# Nanobody design against a LysR family transcriptional regulator

The target is a LysR family transcriptional regulator from Gammaproteobacteria.

Target sequence: MLEQQSTLALLQSFEIAARHMSFTLAAKELNLTQGAMSHRIRQLEALLGFRVFIRMTRKLVLTVEGERLLLTLSPSLRAINAEVEDIRSQSLCCDQLILATVLDCM

Starting nanobody, numbered sequentially along the chain: QVQLAETGGGLVQPGGARTLSCAASESIERALALGWYRQAPGKPRELVAEITSSGATKYGDSLKGRFTISRDNAANTVNLQMNNLAPEDTALYYCNAWLWKDDPLLQYWGQGTQVTVSS

Computed backbone of the complex, before any changes:
């Protein structure tokens, strides 16, 4: 598997980078180098056809397009993660009380 | 835990002006977006104005030119200047903020302030 990241993985990288407003800090969270994080953002921008960041001396800022995308993206990723966790909890937890059988939730 | 408190509502005559203010219990400096929404009885809630971290503004379809959103990071407030008010502007006006709280970006709402334009 060479360097191709799924569009979703690139969007997740963008969301993390936007939360930190720092490629160095976002890269640390993802166990990547700063260079690898920067490359993912460039890949995303190429796929999207627009920039999501402006790199300025000593700071990173969102473009208007990046802000618009993030307002939809961040809550959508959170909703997806919440649904996955809800499903996992139902599979592993004894909160299902349809039967009188007791299972320990853990 | 973020509190948004709207002020400035009340009764106003047609053609009048009114400034709504929203005070936040936490810093709005890193807010991705701040805005005002309104809801009239029996109607869906609608966007009035939004201002983003870059300063970009967006207004509801028929509201541009009459309403102006601004933010004051020092006062920790977001304001809505409303001019040339008409009876159709009567609604409950809500403050809204998108903030990074404990990492996730979350949306917060105030309780709303009533603006009533009487003829």
């Amino acid at each position: 598997m060479l360097e191709q990241q799924s569009t979703l993985a690139l969007l997740q990288s963008f969301e993390i980078a936007a939360r930190h407003m720092s490629f160095t800090l976002a890269a640390k969270e993802l166990n990547l180098t700063q260079g690898a994080m920067s490359h993912r953002i460039r890949q995303l921008e190429a796929l999207l056809g627009f920039r999501v960041f402006i790199r300025m001396t000593r700071k990173l800022v969102l473009t208007v397009e990046g802000e618009r995308l993030l307002l939809t993206l961040s809550p959508s990723l959170r909703a997806i993660n919440a649904e996955v966790e809800d499903i996992r909890s139902q599979s592993l937890c004894c909160d299902q009380l349809i039967l009188a059988t007791v299972l320990d939730c853990m | 835990q973020v509190q948004l408190a709207e002020t400035g509502g009340g009764l106003v005559q047609p053609g009048g002006a009114r400034t709504l203010s929203c005070a936040a219990s936490e810093s709005i400096e890193r807010a991705l977006a701040l805005g005002w929404y309104r809801q009239a009885p029996g109607k869906p809630r609608e966007l009035v104005a939004e201002i983003t971290s870059s300063g970009a503004t967006k207004y509801g379809d028929s509201l541009k030119g009459r309403f102006t959103i601004s933010r004051d990071n020092a006062a920790n407030t977001v304001n809505l200047q409303m001019n040339n008010l008409a009876p159709e502007d009567t609604a409950l006006y809500y403050c809204n903020a998108w903030l990074w709280k404990d990492d996730p970006l979350l949306q917060y709402w105030g309780q709303g302030t009533q603006v009533t334009v009487s003829s």

All structures and binding changes described here are computed predictions, not laboratory measurements.

## 1. L32I/T52Y

The first mutant, L32I/T52Y, is predicted to bind better than the starting nanobody. In CDR1, Ile32 keeps leucine's contacts with target Glu67, Leu70 and Leu71. In CDR2, Tyr52 gives up threonine's hydrogen bond to Glu67 but lies against that residue and reaches target Arg68 and Leu71. Elsewhere, binder Leu105 gains contact with Leu70, while binder Arg30 loses its hydrogen bond to the backbone of target Arg19.

The ring's broader coverage may explain the gain, although the effects of the replacements cannot be separated. This mutant becomes the current lead.

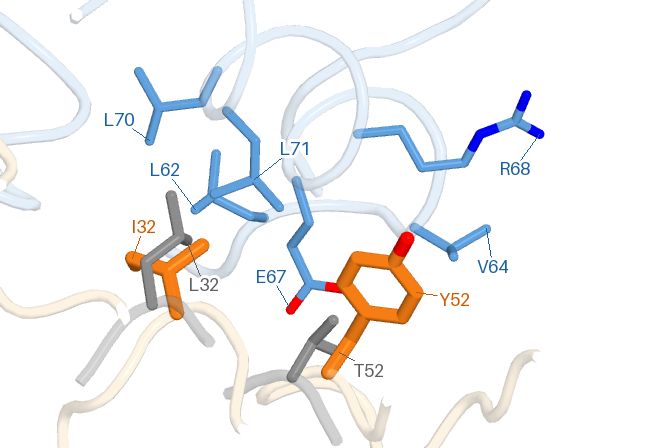
L32I/T52Y near target Glu67, Arg68, Leu70 and Leu71, with old side chains gray, new ones orange and target residues blue. Here and below, any dashes link polar atoms that lie close in one sampled model; only those that persist from model to model count as bonds in the text.

## 2. D103N/L105F

The CDR3 pair D103N/L105F is predicted to diminish binding sharply. In the lead, Asp103 forms a salt bridge and a backbone hydrogen bond with target Arg19. Binder Leu105 rests against target Leu70 and Ser74, and its backbone bonds to Ser74 and Arg78. The mutant has no reliable docking arrangement, so either the lost charge or the bulkier ring could be responsible. The lead is retained.

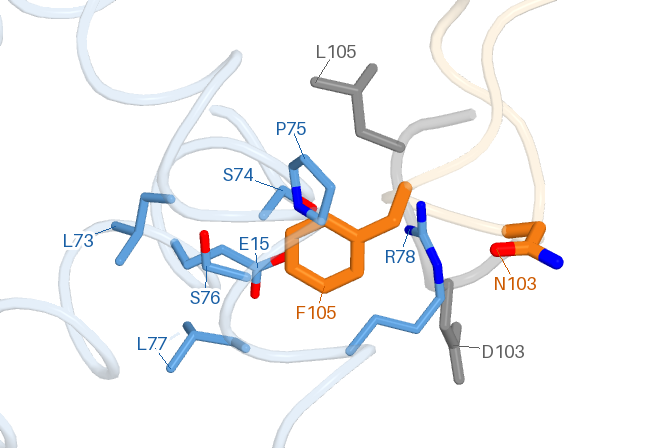
D103N/L105F overlaid on the lead's pose, near target Ser74, Leu77 and Arg78.

## 3. D103E

D103E leaves predicted binding about the same. The binder's glutamate keeps the negative charge and still touches target Arg19, but the salt bridge and backbone hydrogen bond disappear. These bonds apparently contribute little overall, and the lead keeps Asp103.

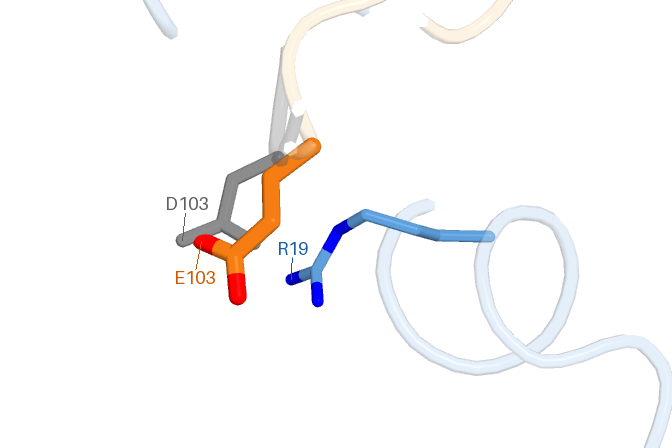
D103E beside target Arg19.

## 4. D103N

On its own, D103N also has an essentially neutral predicted effect and is not adopted. The uncharged asparagine only grazes target Arg19, reinforcing the view that the salt bridge is dispensable. By inference, the large loss in mutant 2 comes from L105F, alone or in combination with D103N. A rigid ring may fit poorly where the binder's backbone approaches the target helix so closely.

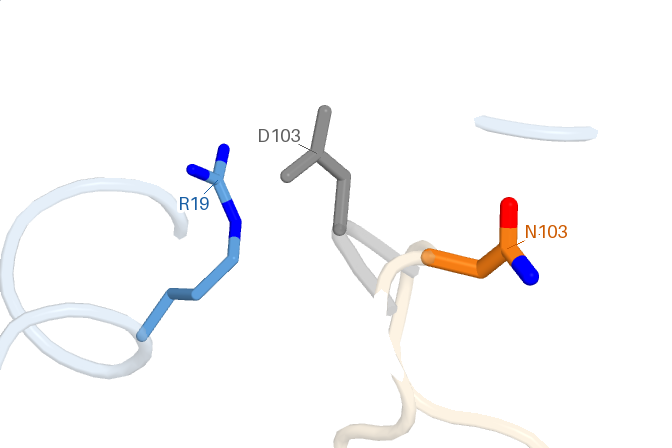
D103N beside target Arg19.

## 5. Y52A

Y52A is predicted to bind far worse, so the tyrosine stays. Binder Tyr52 covers target Glu67, Arg68 and Leu71, whereas the alanine mutant cannot be placed on the target with confidence. A methyl group offers neither tyrosine's broad surface nor the original threonine's hydrogen bond, which probably leaves this part of CDR2 poorly supported.

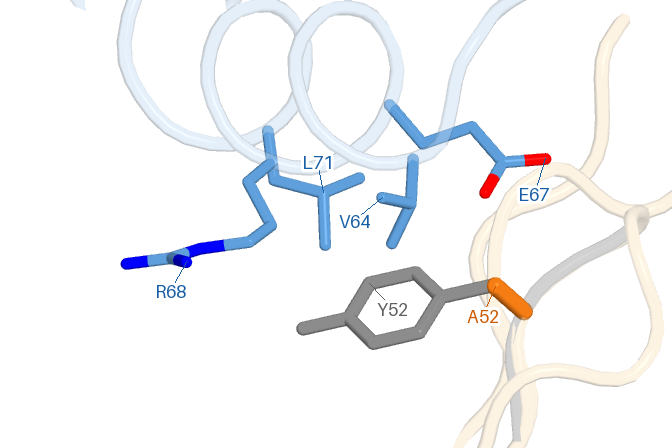
Y52A superimposed on the lead's pose, with target Glu67, Arg68 and Leu71.

## 6. S54W/W98I

For S54W/W98I, the predicted effect is strongly negative. In the lead, CDR2 Ser54 hydrogen-bonds to target Glu67 through its hydroxyl and backbone, while CDR3 Trp98 lies against target Leu71 and Pro75. The mutant adds bulk at a small polar site and shrinks a hydrophobic contact. No dependable complex emerges to distinguish these effects, and neither replacement is kept.

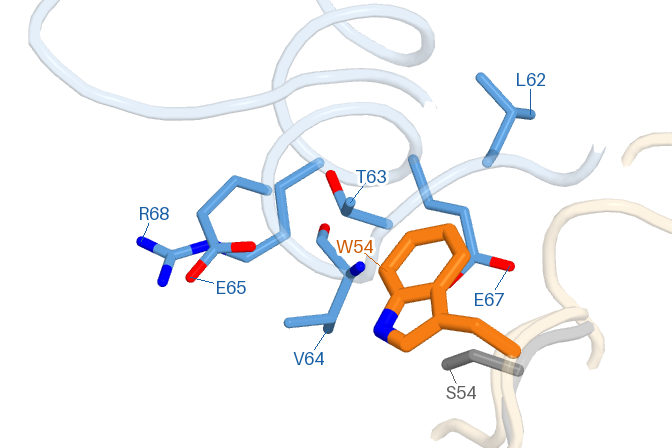
S54W from the S54W/W98I mutant, overlaid on the lead's pose near target Leu62, Val64 and Glu67.

## 7. A33K

A33K makes little difference to predicted binding. Like alanine, the CDR1 lysine contacts target Leu71, presumably through the hydrocarbon part of its side chain. Binder Arg30 regains its bond to the target Arg19 backbone, but binder Tyr52 and Ala56 lose contact with target Arg68 and Val64, respectively. These changes may offset one another, and the lead remains as it is.

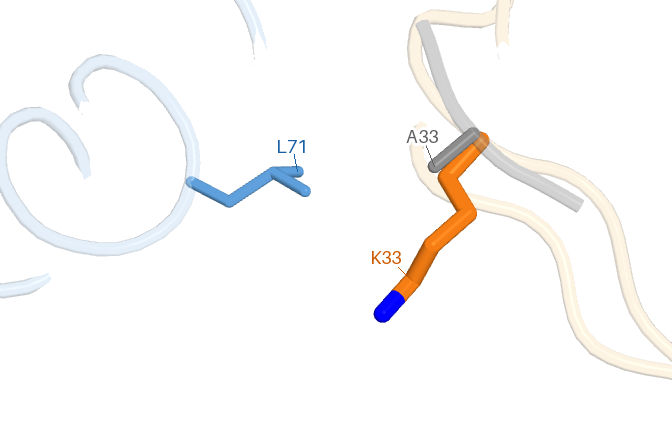
A33K next to target Leu71.

## 8. S54W

S54W alone is predicted to diminish binding severely and is set aside. Its binding geometry is unresolved, but tryptophan lacks the hydroxyl that serine offers target Glu67, and its large ring may crowd the neighboring surface. This replacement suffices to account for mutant 6, leaving the effect of W98I unknown.

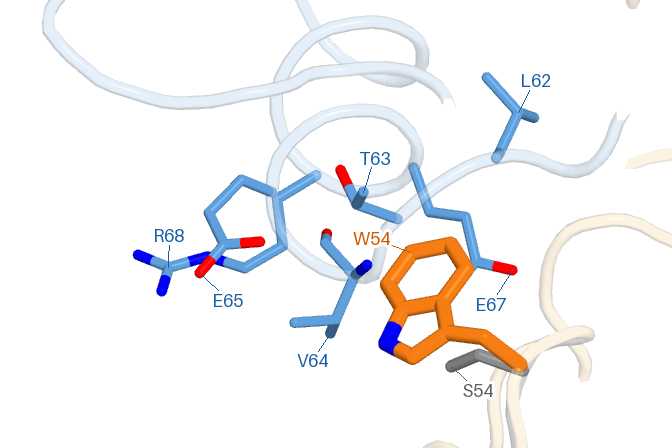
S54W placed in the lead's pose, among target Leu62, Val64 and Glu67.

## 9. Y52A/W100I

Y52A/W100I is predicted to bind much worse, and the lead is unchanged. Besides removing the Tyr52 ring, it shrinks CDR3 Trp100, which spans target Ala18, Arg19 and Leu70. The mutant has no trustworthy position on the target. Because Y52A alone does the same, the result says little about isoleucine at position 100.

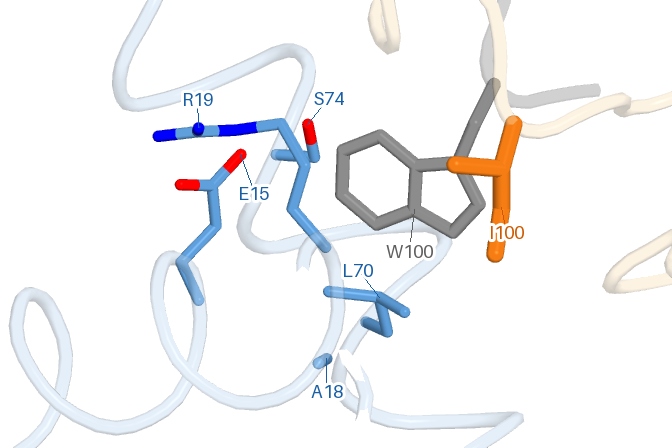
W100I from the Y52A/W100I mutant, overlaid on the lead's pose near target Ala18, Arg19 and Leu70.

## 10. S53Y

With S53Y, predicted binding hardly changes. CDR2 Ser53 bonds to target Glu67 through its side chain and backbone, while tyrosine merely brushes that residue. Position 53 thus tolerates a ring where its neighbor does not, perhaps because the ring can point away while Ser54 holds Glu67. The lead keeps serine.

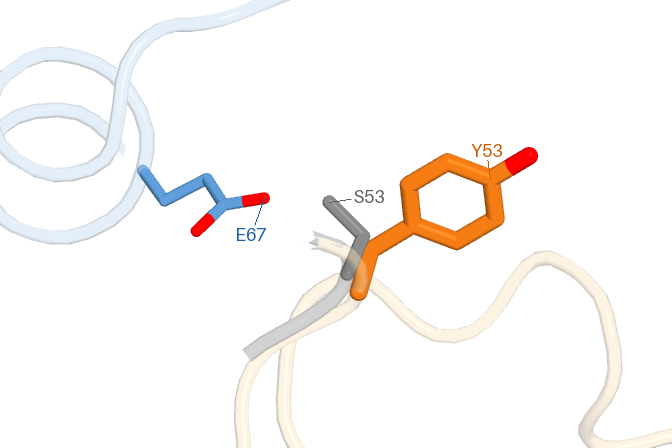
S53Y beside target Glu67.

## 11. Y52R

The predicted effect of Y52R is negative, and Tyr52 is retained. Arginine reaches the same target residues, Glu67, Arg68 and Leu71, but forms no salt bridge with the glutamate. Binder Arg30 recovers its bond to the target Arg19 backbone, while binder Ile32 and Ala56 lose contact with target Glu67 and Val64, respectively. A flexible, charged chain may cover this patch less effectively than a flat ring, especially beside the positive Arg68.

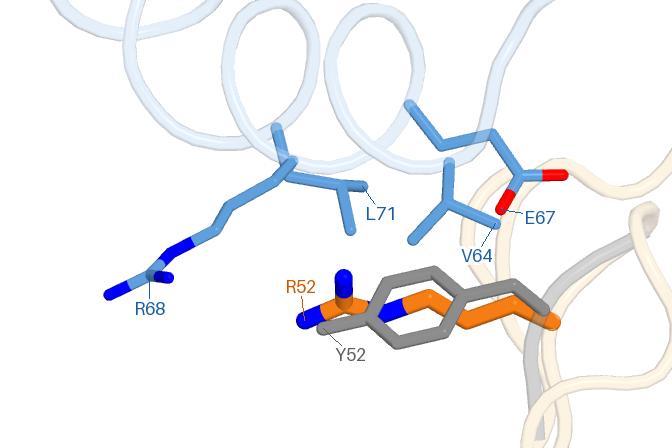
Y52R with target Glu67, Arg68 and Leu71.

## 12. P104Y

P104Y in CDR3 is predicted to boost binding. Proline touches only target Arg78, whereas tyrosine also lies against Leu77 and hydrogen-bonds to Asn81. A ring with a polar tip plausibly suits this stretch of helix, where a hydrophobic side chain sits close to an amide.

Binder Arg30 also regains its bond to the target Arg19 backbone, and binder Leu105 meets target Leu71, although the Tyr52 and Ala56 contacts with target Arg68 and Val64 are lost. This mutant is now the current lead.

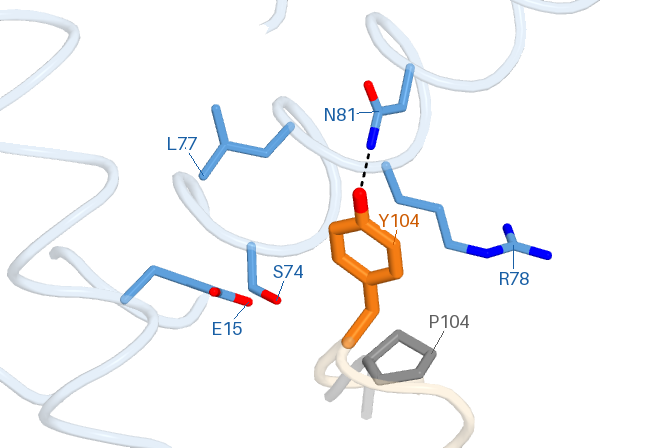
P104Y alongside target Leu77, Arg78 and Asn81.

## 13. S54G

S54G is predicted to bind worse than the new lead and is not carried forward. Glycine preserves the backbone hydrogen bond to target Glu67 but loses the side-chain bond, and renewed contact between binder Tyr52 and target Arg68 does not compensate. Since glycine cannot crowd the site, serine's hydroxyl appears useful in itself, though greater loop flexibility may also matter.

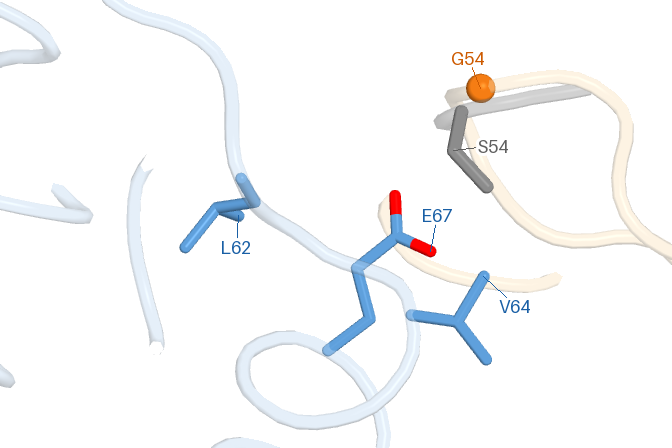
S54G near target Leu62, Val64 and Glu67.

## 14. L106Q

For L106Q in CDR3, the predicted effect is positive. Glutamine preserves leucine's contact with target Arg78 and adds a hydrogen bond to it, while binder Leu105 loses contact with target Leu71. An amide can accept a bond from arginine's charged tip, which probably makes it a better partner than a purely nonpolar side chain. The replacement joins the current lead.

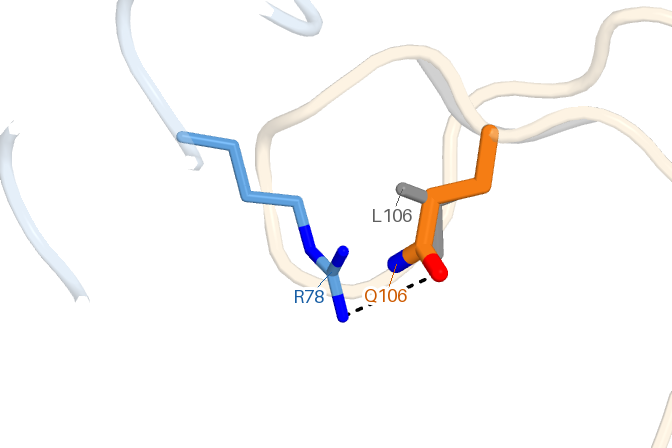
L106Q beside target Arg78.

## 15. Y104D

Y104D is predicted to diminish binding, so Tyr104 stays. Despite its complementary charge, aspartate makes only marginal contact with target Arg78 and loses tyrosine's interactions with Leu77 and Asn81. Nearby, binder Trp100 loses contact with target Glu15, the Leu105 backbone releases target Ser74, and Gln106 no longer bonds to Arg78. Binder Tyr52 and Ala56 recover their contacts with target Arg68 and Val64, but the ring's reach and its support for CDR3 seem to matter more.

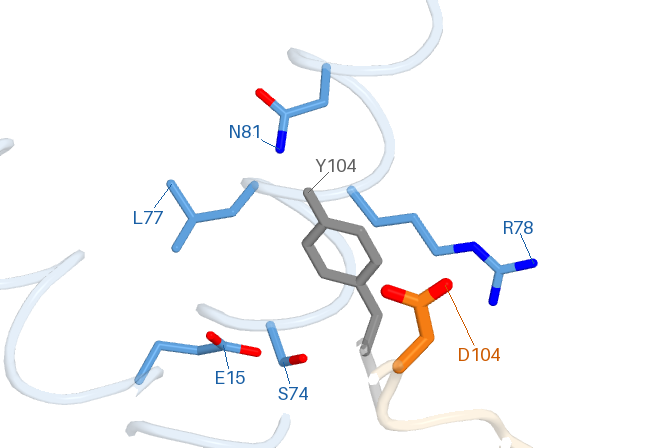
Y104D near target Leu77, Arg78 and Asn81.

## 16. Y52P

Y52P is predicted to bind worse and is not adopted. Tyrosine lies against target Glu67 in the lead, but proline scarcely reaches it, and binder Glu50 now sits near that like-charged residue. Binder Ser54 and Leu105 gain contacts with target Glu67 and Leu71, respectively. However, binder Ala33 loses Leu71, Leu105 loses side-chain contact with target Ser74, and Gln106 loses its bond to target Arg78. Removing the aromatic ring appears to shift the whole interface.

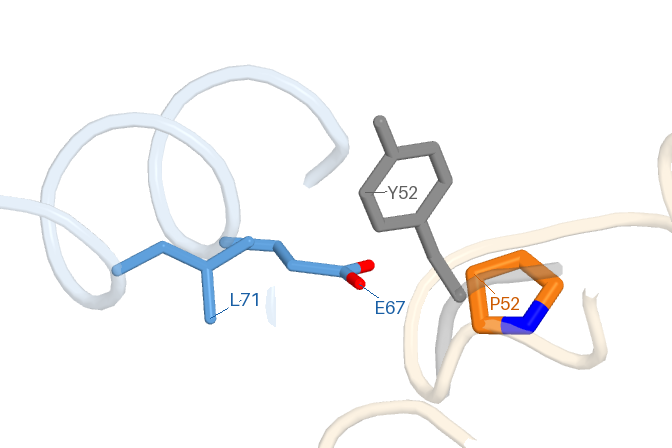
Y52P with target Glu67 and Leu71.

## 17. S54Y/W100D

S54Y/W100D has a strongly negative predicted effect, and the lead stands. It replaces the serine bonded to target Glu67 with a bulky ring and puts a short acid in place of Trp100, which covers target Glu15, Ala18, Arg19 and Leu70. The mutant's placement is too uncertain to interpret. Crowding at position 54 would echo S54W, but lost coverage at position 100 could also contribute.

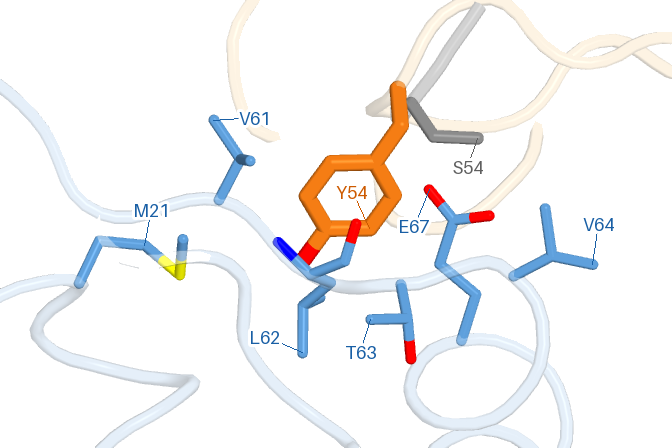
S54Y from the S54Y/W100D mutant, overlaid on the lead's pose near target Leu62, Val64 and Glu67.

## What the target wants from a binder

The best design is mutant 14, carrying L32I/T52Y/P104Y/L106Q. It has a confidently modelled interface and is predicted to bind far better than the starting nanobody.

Final sequence: QVQLAETGGGLVQPGGARTLSCAASESIERAIALGWYRQAPGKPRELVAEIYSSGATKYGDSLKGRFTISRDNAANTVNLQMNNLAPEDTALYYCNAWLWKDDYLQQYWGQGTQVTVSS

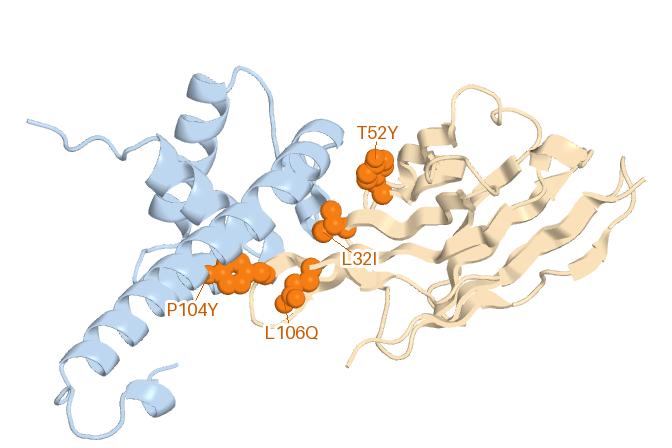
The final complex, with the target pale blue, the binder pale orange and side chains that differ from the start as orange spheres.

Around target Glu67, the predictions favor tyrosine at binder position 52 and a small hydrogen-bonding serine at 54. Along the helix bearing Leu77, Arg78 and Asn81, they favor tyrosine at 104, combining surface contact with a hydrogen bond, and glutamine at 106 as a polar partner for the arginine.

Binder Ile32, Trp98, Trp100 and Leu105 supply hydrophobic contacts across target Ala18, Leu70, Leu71 and Pro75. Keeping them is reasonable, although no single replacement isolates their contributions. Binder positions 33, 53 and 103 tolerate the alternatives tried, even when hydrogen bonds or a salt bridge disappear.

The predictions argue against alanine, proline or arginine at 52, glycine or bulky rings at 54, aspartate at 104, and probably phenylalanine at 105. Overall, they favor close fit and well-placed hydrogen bonds over simply setting an opposite charge near a charged target residue.